Engineer: A methionine sits on one of this site's helices, offering a flexible, oily side chain beside loops rich in polar groups. The target is a carboxymuconolactone decarboxylase-like domain-containing protein from Mucorales, and the binder is a nanobody.

Target sequence: MTTLNFPQDIPHVYRLVEESIDTSSESEEQKLLDKVQVTMRLREGLLKTFIASGFPKTINALQHLSSATPDEVRAHLTNTPIRSEQSWEEVQDQRERGRALFGKIYERHTHRILNNMHTFYPDLAQAALHQLYGPILSETSVINARETSLVVVAGLMAQDLPDQLRGHVYGAIHNGSTKDELNRVEKLVGLLSSHYQVDYKPPSKL

Starting nanobody: QVQLVESGGGLVQPGRSLRLSCAASGYNSKFILFAWYRQAPGKQRELVASIINGDGTIYADSVKGRFTISRDNGKNTVYLQMNSLKPEDTAVYYCNVNFTNYWGQGTQVTVSS

Computed backbone of the complex, before any changes:
Amino acid sequence: MTTLNFPQDIPHVYRLVEESIDTSSESEEQKLLDKVQVTMRLREGLLKTFIASGFPKTINALQHLSSATPDEVRAHLTNTPIRSEQSWEEVQDQRERGRALFGKIYERHTHRILNNMHTFYPDLAQAALHQLYGPILSETSVINARETSLVVVAGLMAQDLPDQLRGHVYGAIHNGSTKDELNRVEKLVGLLSSHYQVDYKPPSKL
Amino acid sequence: QVQLVESGGGLVQPGRSLRLSCAASGYNSKFILFAWYRQAPGKQRELVASIINGDGTIYADSVKGRFTISRDNGKNTVYLQMNSLKPEDTAVYYCNVNFTNYWGQGTQVTVSS
């Protein structure tokens, strides 16, 4: 929805999830905790679409999620960033885990891909590692590396970026995704693209 | 793997206090949400309290005003301060982190005259 620029439907998805929680046999306190948990996961997943959707679409998606979030759930969400940058050591830790994630995604191709980006523009290679992979993609306290890879793959499928998509499909498998999960993501993107009447070119191979 | 070690339980008289601790380690080592659950004999495990990133708290109605959840800033340790204990608080207390299925051994709390 975010990458396709239809963030106004995010509240409908949130309501369906909310109804599913409300019909469970759990205590009201557990239902509230479950809503807080799913809201935290949706916030993080939407932030991670930034790599594929760009900042304006990500802002709009998070605005719609925020508007759909009940006040009692919002009151229990954190008000401080989970990505702490209080010291140089913390920044260096983020950069190191971003480099590690990049290497896990691209494995033996890592050096070649970084060198190519550097050749295009040295700041491109630095921005990819220090601004995207470090702080945004490698943060796994809310959604893990497998789930992060599935979010990125979905965004790339929606934008018809086959070269970037291929790298991240392999990276998703390296982070523990299955081919069945990737096929289900492709079907979902296809269904949403058809629903919104958006031109969609499914990948030739997952 | 995630490891959870609960401590601080014991046998106490009604009206007394206990402080439980949970040390979390392993995978990622950055935990955003901590929760205390309890399970009385013959009953299902139930939520007691949760804390998100050190400030967002949820309490079961049965413990509001008596129990306080807290954590060390920047550490993976969560606490449950249990005041004005009642016999119905008797249970094994478990902690849980980041919506995982990992559970520690628990710590027994017994409130009895």

How do they meet?

Analyst: The structures and outcomes here all come from computation, with nothing measured. Numbering runs sequentially along each chain, without an antibody scheme. The methionine is target M40, touched by binder I32, I52 and F99. Along the same helix, target L33 meets binder L47, S50 and I58, and target Q30 hydrogen-bonds with framework Y37. Binder K30 and N98 bond to the loop backbone at target I82 and S141, respectively.

Engineer: The first round tries N53Y in CDR2. What happens?

Analyst: Predicted binding is reduced. The asparagine lies against target T78 and hydrogen-bonds to T80, whereas tyrosine merely rests on T80. Binder I52 also trades target V36 for T78. The large ring may fit poorly beside this loop. The starting design remains the parent, our best so far.

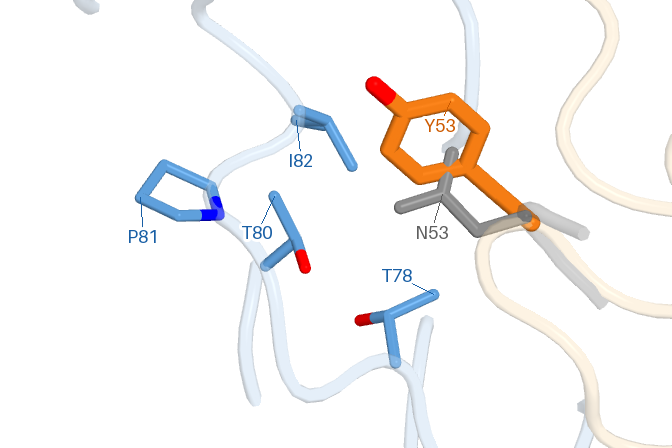
N53Y near target T78, T80, P81 and I82, with the old side chain gray, the new one orange and the target's residues blue. The close-ups each come from a single predicted structure, whose polar contacts are dashed; the text goes by what most predictions agree on, which may be fewer bonds.

Engineer: What about Y59I in CDR2 with N98M in CDR3?

Analyst: The pair comes out far behind in the prediction, with no reliable pose. In the parent, Y59 only grazes target E29, while N98 bonds to the backbone of target S141. Methionine cannot replace an amide's hydrogen bonding, a plausible cost, though either mutation could be responsible.

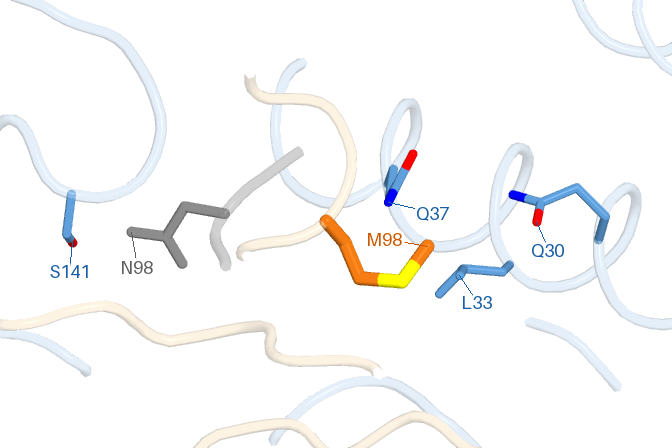
N98M laid onto the parent's pose, near target Q30, L33, Q37 and S141.

Engineer: And S29P in CDR1 with G56K in CDR2?

Analyst: Predicted binding is improved, and this becomes the parent. Glycine hardly reaches target H76, but lysine lies against it and donates a hydrogen bond to the backbone of L77. Binder I52 loosens from target V36 and M40. Neither serine nor proline at binder position 29 makes steady contact, though proline may stiffen the loop, so the credit cannot be assigned.

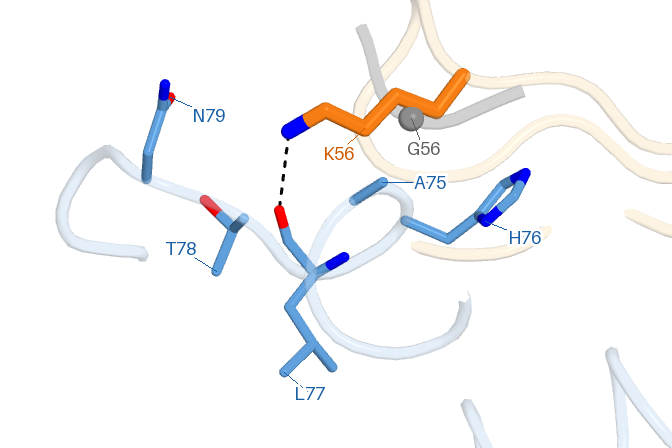
G56K beside target H76, L77, T78 and N79.

Engineer: How do K30G in CDR1 and T57S in CDR2 fare?

Analyst: They underperform in silico. In this parent, K30 bonds to the backbone of target I82 and forms a salt bridge with E139, despite the like charge of target R97 nearby. Glycine gives that up and just brushes target S141. Threonine and serine both skim target H76, so I suspect the missing lysine.

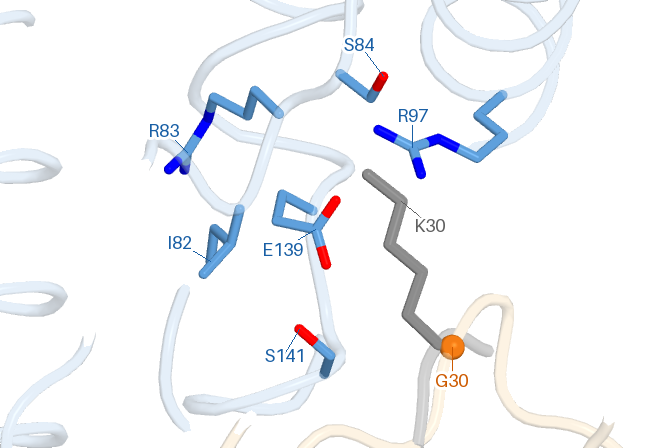
K30G with target I82, R97, E139 and S141.

Engineer: What comes of S50D and I52E, both in CDR2?

Analyst: Predicted binding is greatly reduced, and the complex has no dependable arrangement. The parent's S50 sits against target L33, and its I52 lightly touches target L33, V36, M40 and H76. Carboxylates are costly to strip of water, so this largely hydrophobic patch probably suits them badly.

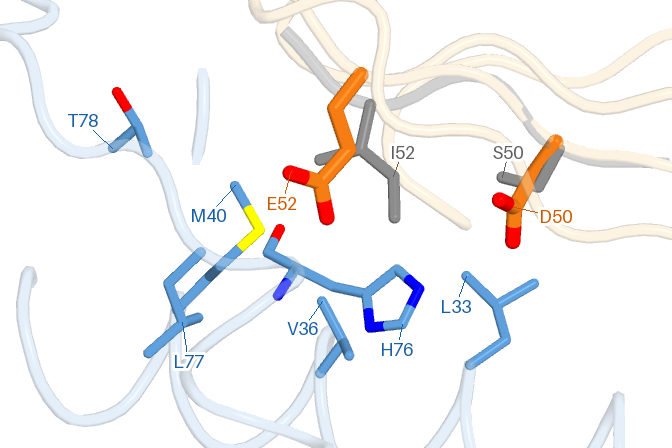
S50D and I52E laid onto the parent's pose, near target L33, V36, M40 and H76.

Engineer: Suppose CDR2 takes I58L and Y59F.

Analyst: That variant comes out behind in the prediction. Binder I58 nestles among target E29, L32, L33 and H76. Leucine, the same size but branched differently, loses target L33. Either ring at binder position 59 barely reaches target E29. The shape at 58 may matter, although the pairing leaves that unproven.

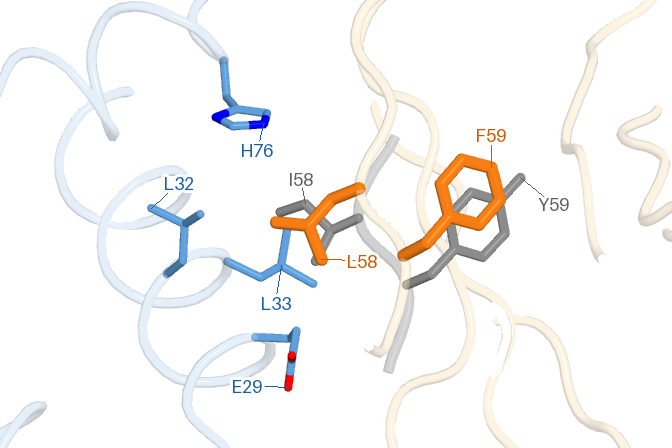
I58L and Y59F beside target E29, L32, L33 and H76.

Engineer: What about Y27L in CDR1 with I58V?

Analyst: The prediction puts them behind the parent. Valine, a carbon shorter than isoleucine, holds on to target E29 alone. Binder D61 also loses its backbone hydrogen bond to that glutamate, and F99 leaves target V142. Binder position 27 has no steady contact either way, so I lean toward underfilling at 58 as the cause.

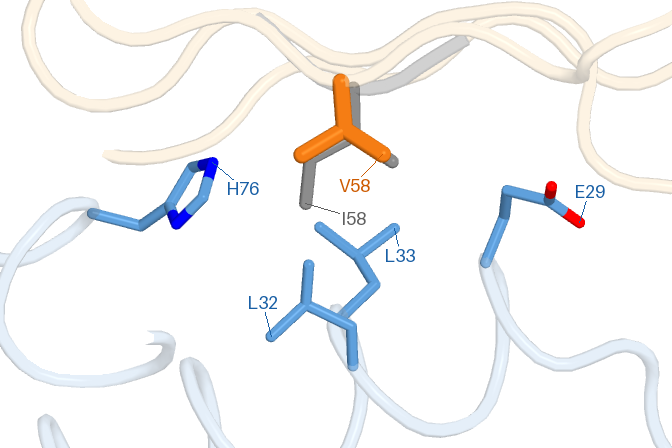
I58V among target E29, L32, L33 and H76.

Engineer: And I52W by itself?

Analyst: It underperforms badly in silico, yielding no trustworthy pose. The isoleucine only skims target L33, V36, M40 and H76, but light contact need not mean spare room. A rigid indole is probably too bulky here.

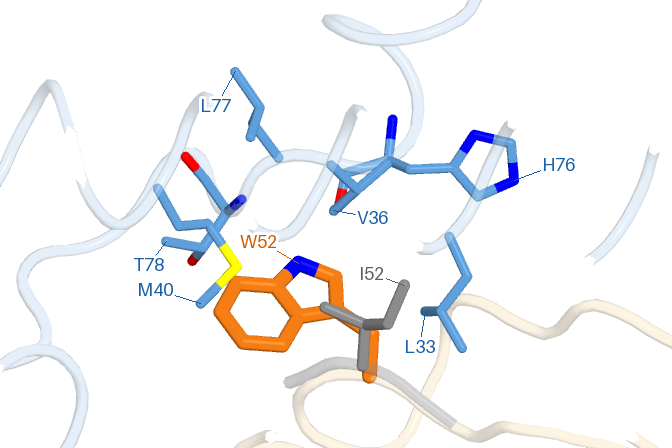
I52W near target L33, V36, M40 and H76.

Engineer: What does I32V do in CDR1?

Analyst: Predicted binding is essentially unchanged, and the parent stays. Isoleucine presses on target I82 and S141, while valine only brushes M40, S141 and V142. Binder L33 picks up target Q37 and binder I52 regains target M40, which may compensate, although binder D61 loses its backbone bond.

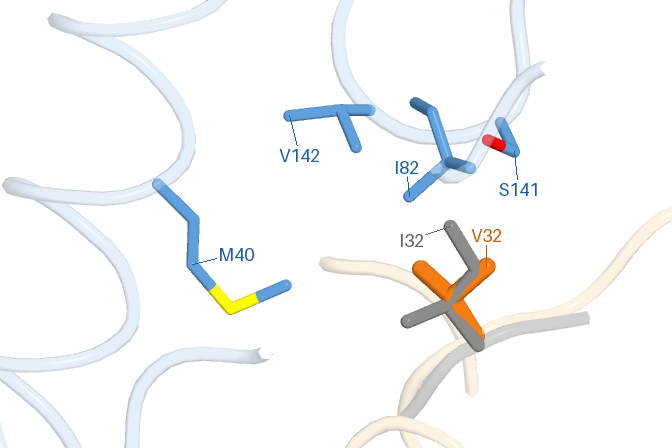
I32V with target M40, I82, S141 and V142.

Engineer: Next, I58K in CDR2 with F99R in CDR3?

Analyst: Predicted binding is sharply reduced, and no convincing pose emerges. The parent's I58 covers target L32 and L33, and its F99 lies across target Q37, M40, R41 and V142. Both mutations put positive charge where nonpolar side chains sit, and the arginine might also be repelled by target R41. Either could be enough.

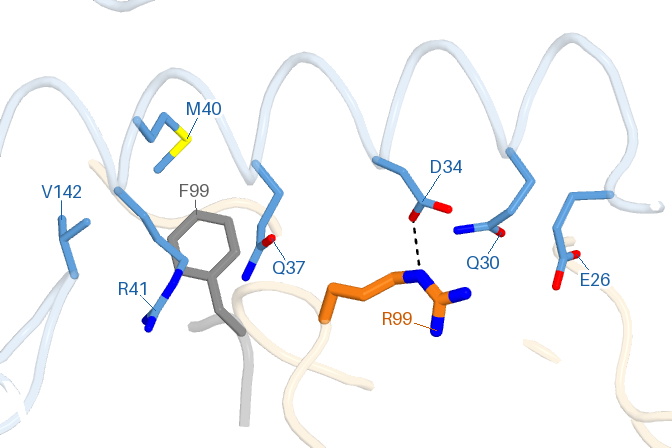
F99R near target Q37, M40, R41 and V142.

Engineer: How about N53S with F99W?

Analyst: This variant outperforms in silico and takes over as parent. Tryptophan keeps target Q37 and M40, exchanges R41 and V142 for L33 and V36, and hydrogen-bonds to the backbone of target L33. Its ring NH offers a donor that phenylalanine lacks. Serine gives up the asparagine's bond, here to target T78. Elsewhere, binder I32 gains target M40, K56 gains target L77, and K30 loses its salt bridge. The indole is the likelier contributor, but it is not isolated.

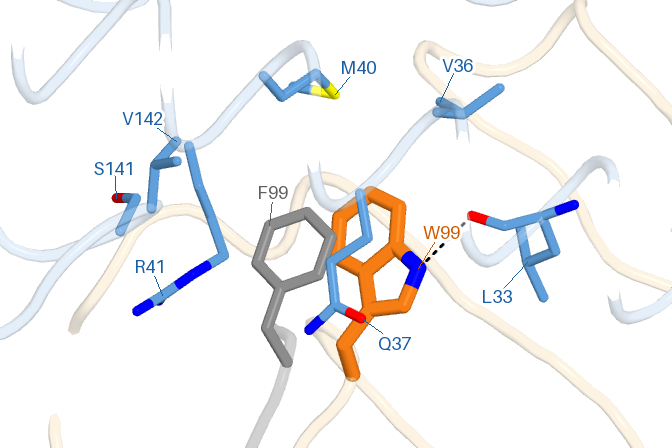
F99W with target L33, V36, Q37, M40 and R41.

Engineer: What follows from P29L in CDR1 and S50P in CDR2?

Analyst: They fall far behind in the prediction. Leucine loses proline's faint touch on target S141, while binder position 50 still meets target L33. Binder K56 slips off target L77, and K30 recovers its salt bridge. Such modest changes do not explain the drop. Proline at 50 may disturb its strand, since it has no backbone NH.

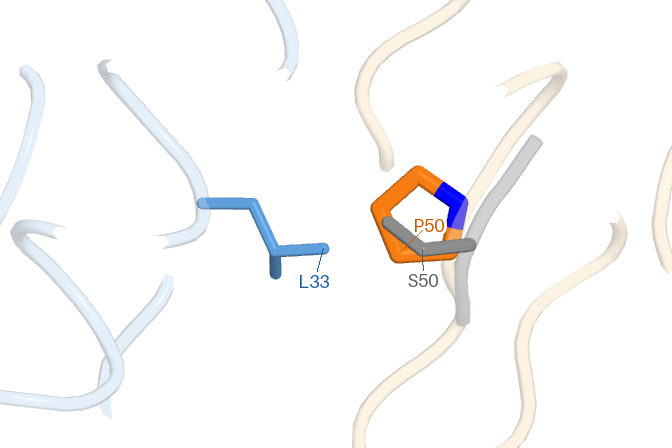
S50P beside target L33.

Engineer: And I32V together with W99F?

Analyst: Predicted binding is reduced. Phenylalanine retains target Q37 and M40 but loses V36 and L33, backbone bond included. Valine only grazes target M40, I82 and S141, where isoleucine fits snugly. Since I32V alone is neutral on an earlier parent, losing tryptophan seems the main cost.

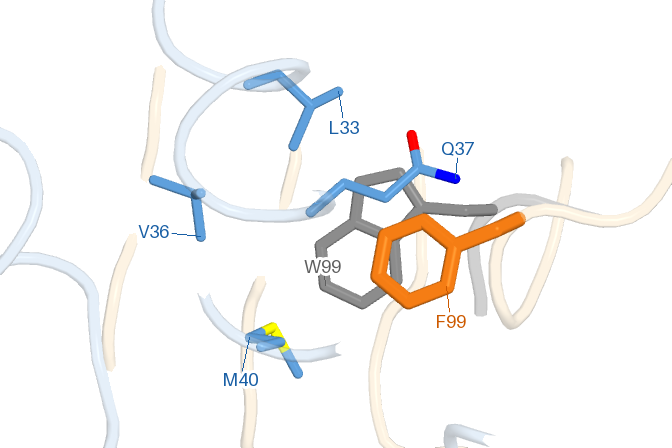
W99F with target L33, V36, Q37 and M40.

Engineer: What about F31I in CDR1?

Analyst: It comes out ahead in the prediction and is carried forward as the parent. Neither side chain steadily touches the target, but binder L33 now settles against the target's own L33. An indirect effect on loop shape is possible, though the contacts leave the gain largely unexplained.

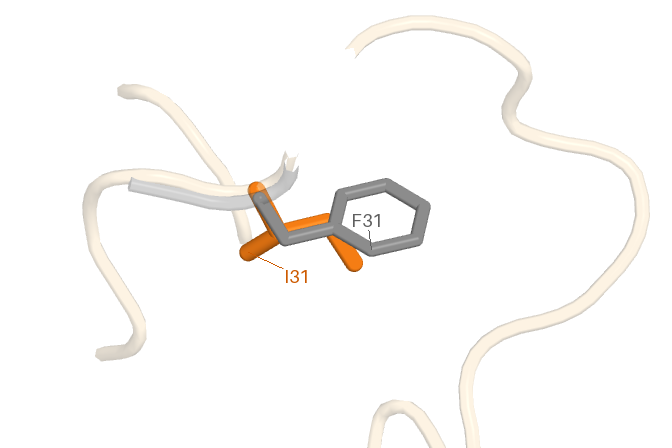
F31I, with no target residue close enough to be drawn.

Engineer: How does K30N do alongside I32V?

Analyst: The combination underperforms in silico. Asparagine hovers near target I82, E139 and S141 without lysine's bond to the I82 backbone, perhaps for lack of reach. Valine keeps target M40 but loses I82 and S141, and binder K56 leaves target L77. Both mutations loosen the hold on target I82, so they may share the cost.

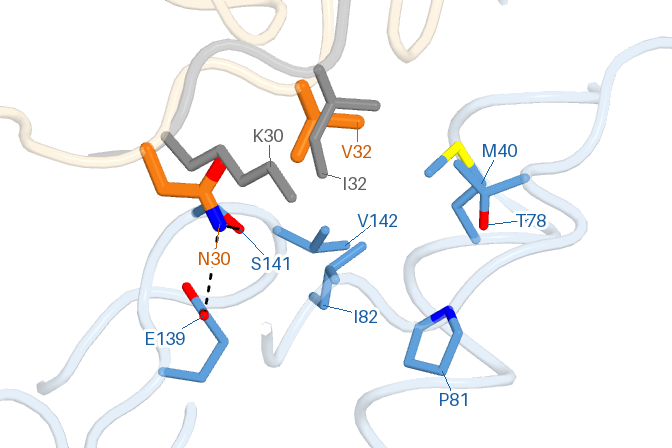
K30N and I32V near target M40, I82, E139 and S141.

Engineer: And K30S with I58L?

Analyst: Predicted binding is reduced by a wide margin. The bond to target I82 gives way to a backbone hydrogen bond with target S141. Leucine retains only target L32, dropping E29, L33 and H76, and binder K56 again leaves target L77. Weakening separate parts of the interface at once may explain the size of the loss.

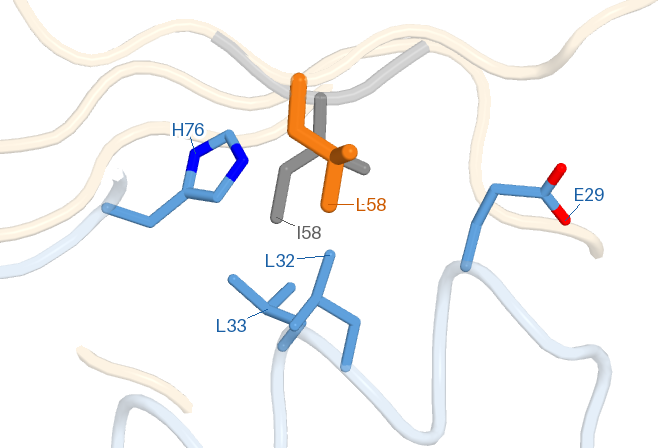
I58L beside target E29, L32, L33 and H76.

Engineer: What happens with I32D?

Analyst: It lands far behind in the prediction, and the pose shifts. Aspartate leaves isoleucine's place against target M40, I82 and S141 for T78, N79 and T80, hydrogen-bonding to the latter two. Binder K30 loses its bond to target I82, and binder L33 parts from target L33. The charge apparently favors polar partners, and the new bonds do not repay the lost fit.

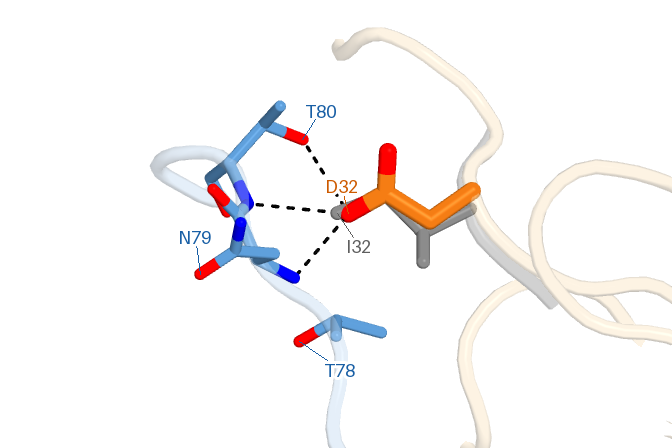
I32D with target T78, N79 and T80, the old binder laid onto the new pose.

Engineer: And L33M in the binder's CDR1?

Analyst: Predicted binding holds about level, so the parent stays. Methionine touches target L33 more lightly than leucine does, and binder I32 loses target S141. Meanwhile binder I52 gains target V36, K56 bonds to target N79, and the T57 backbone bonds to target H76. These shifts may cancel out.

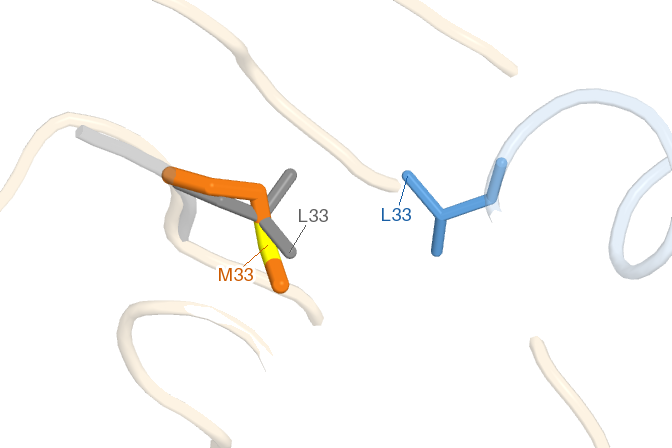
Binder L33M beside target L33.

Engineer: Which design is best overall?

Analyst: The one carrying S29P, F31I, N53S, G56K and F99W. It comes out far ahead of the start in the prediction, with a confidently modelled interface.

Final nanobody: QVQLVESGGGLVQPGRSLRLSCAASGYNPKIILFAWYRQAPGKQRELVASIISGDKTIYADSVKGRFTISRDNGKNTVYLQMNSLKPEDTAVYYCNVNWTNYWGQGTQVTVSS

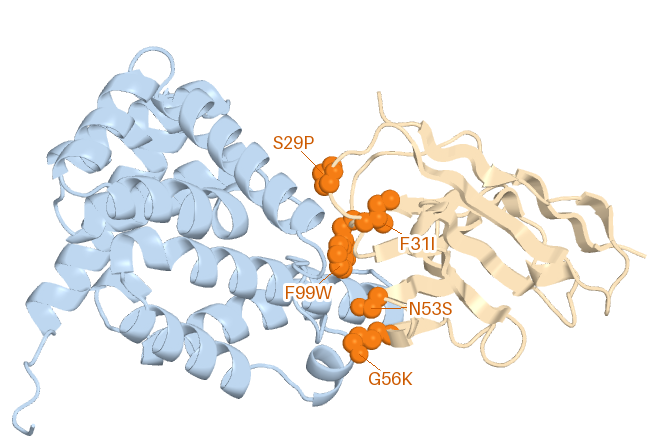
The final complex, with the target pale blue, the binder pale orange and the side chains that differ from the start as orange spheres.

Engineer: So what does this target want from a binder?

Analyst: The predictions favor well-fitted nonpolar side chains along the helix, with hydrogen bonds to the target's backbone. Binder position 99 does best with tryptophan, covering target L33, V36, Q37 and M40. Position 58 suits isoleucine against target E29, L32, L33 and H76. Position 32 wants an aliphatic side chain near target M40 and I82, with valine tolerated when tried alone.

At the loops, the favored design has K30 reaching target I82, K56 lying along target H76, L77 and N79, and N98 bonding to target S141. Framework Y37, L47 and D61 support the helix contact, though they go untested. In CDR1, I31 is preferred over phenylalanine despite making no steady contact.

The predictions argue against aspartate at binder position 32, tryptophan at 52 and tyrosine at 53. With less certainty, because those mutations come in pairs, they also discourage charge at 50, 52, 58 or 99, proline at 50, shortening K30 and reshaping I58.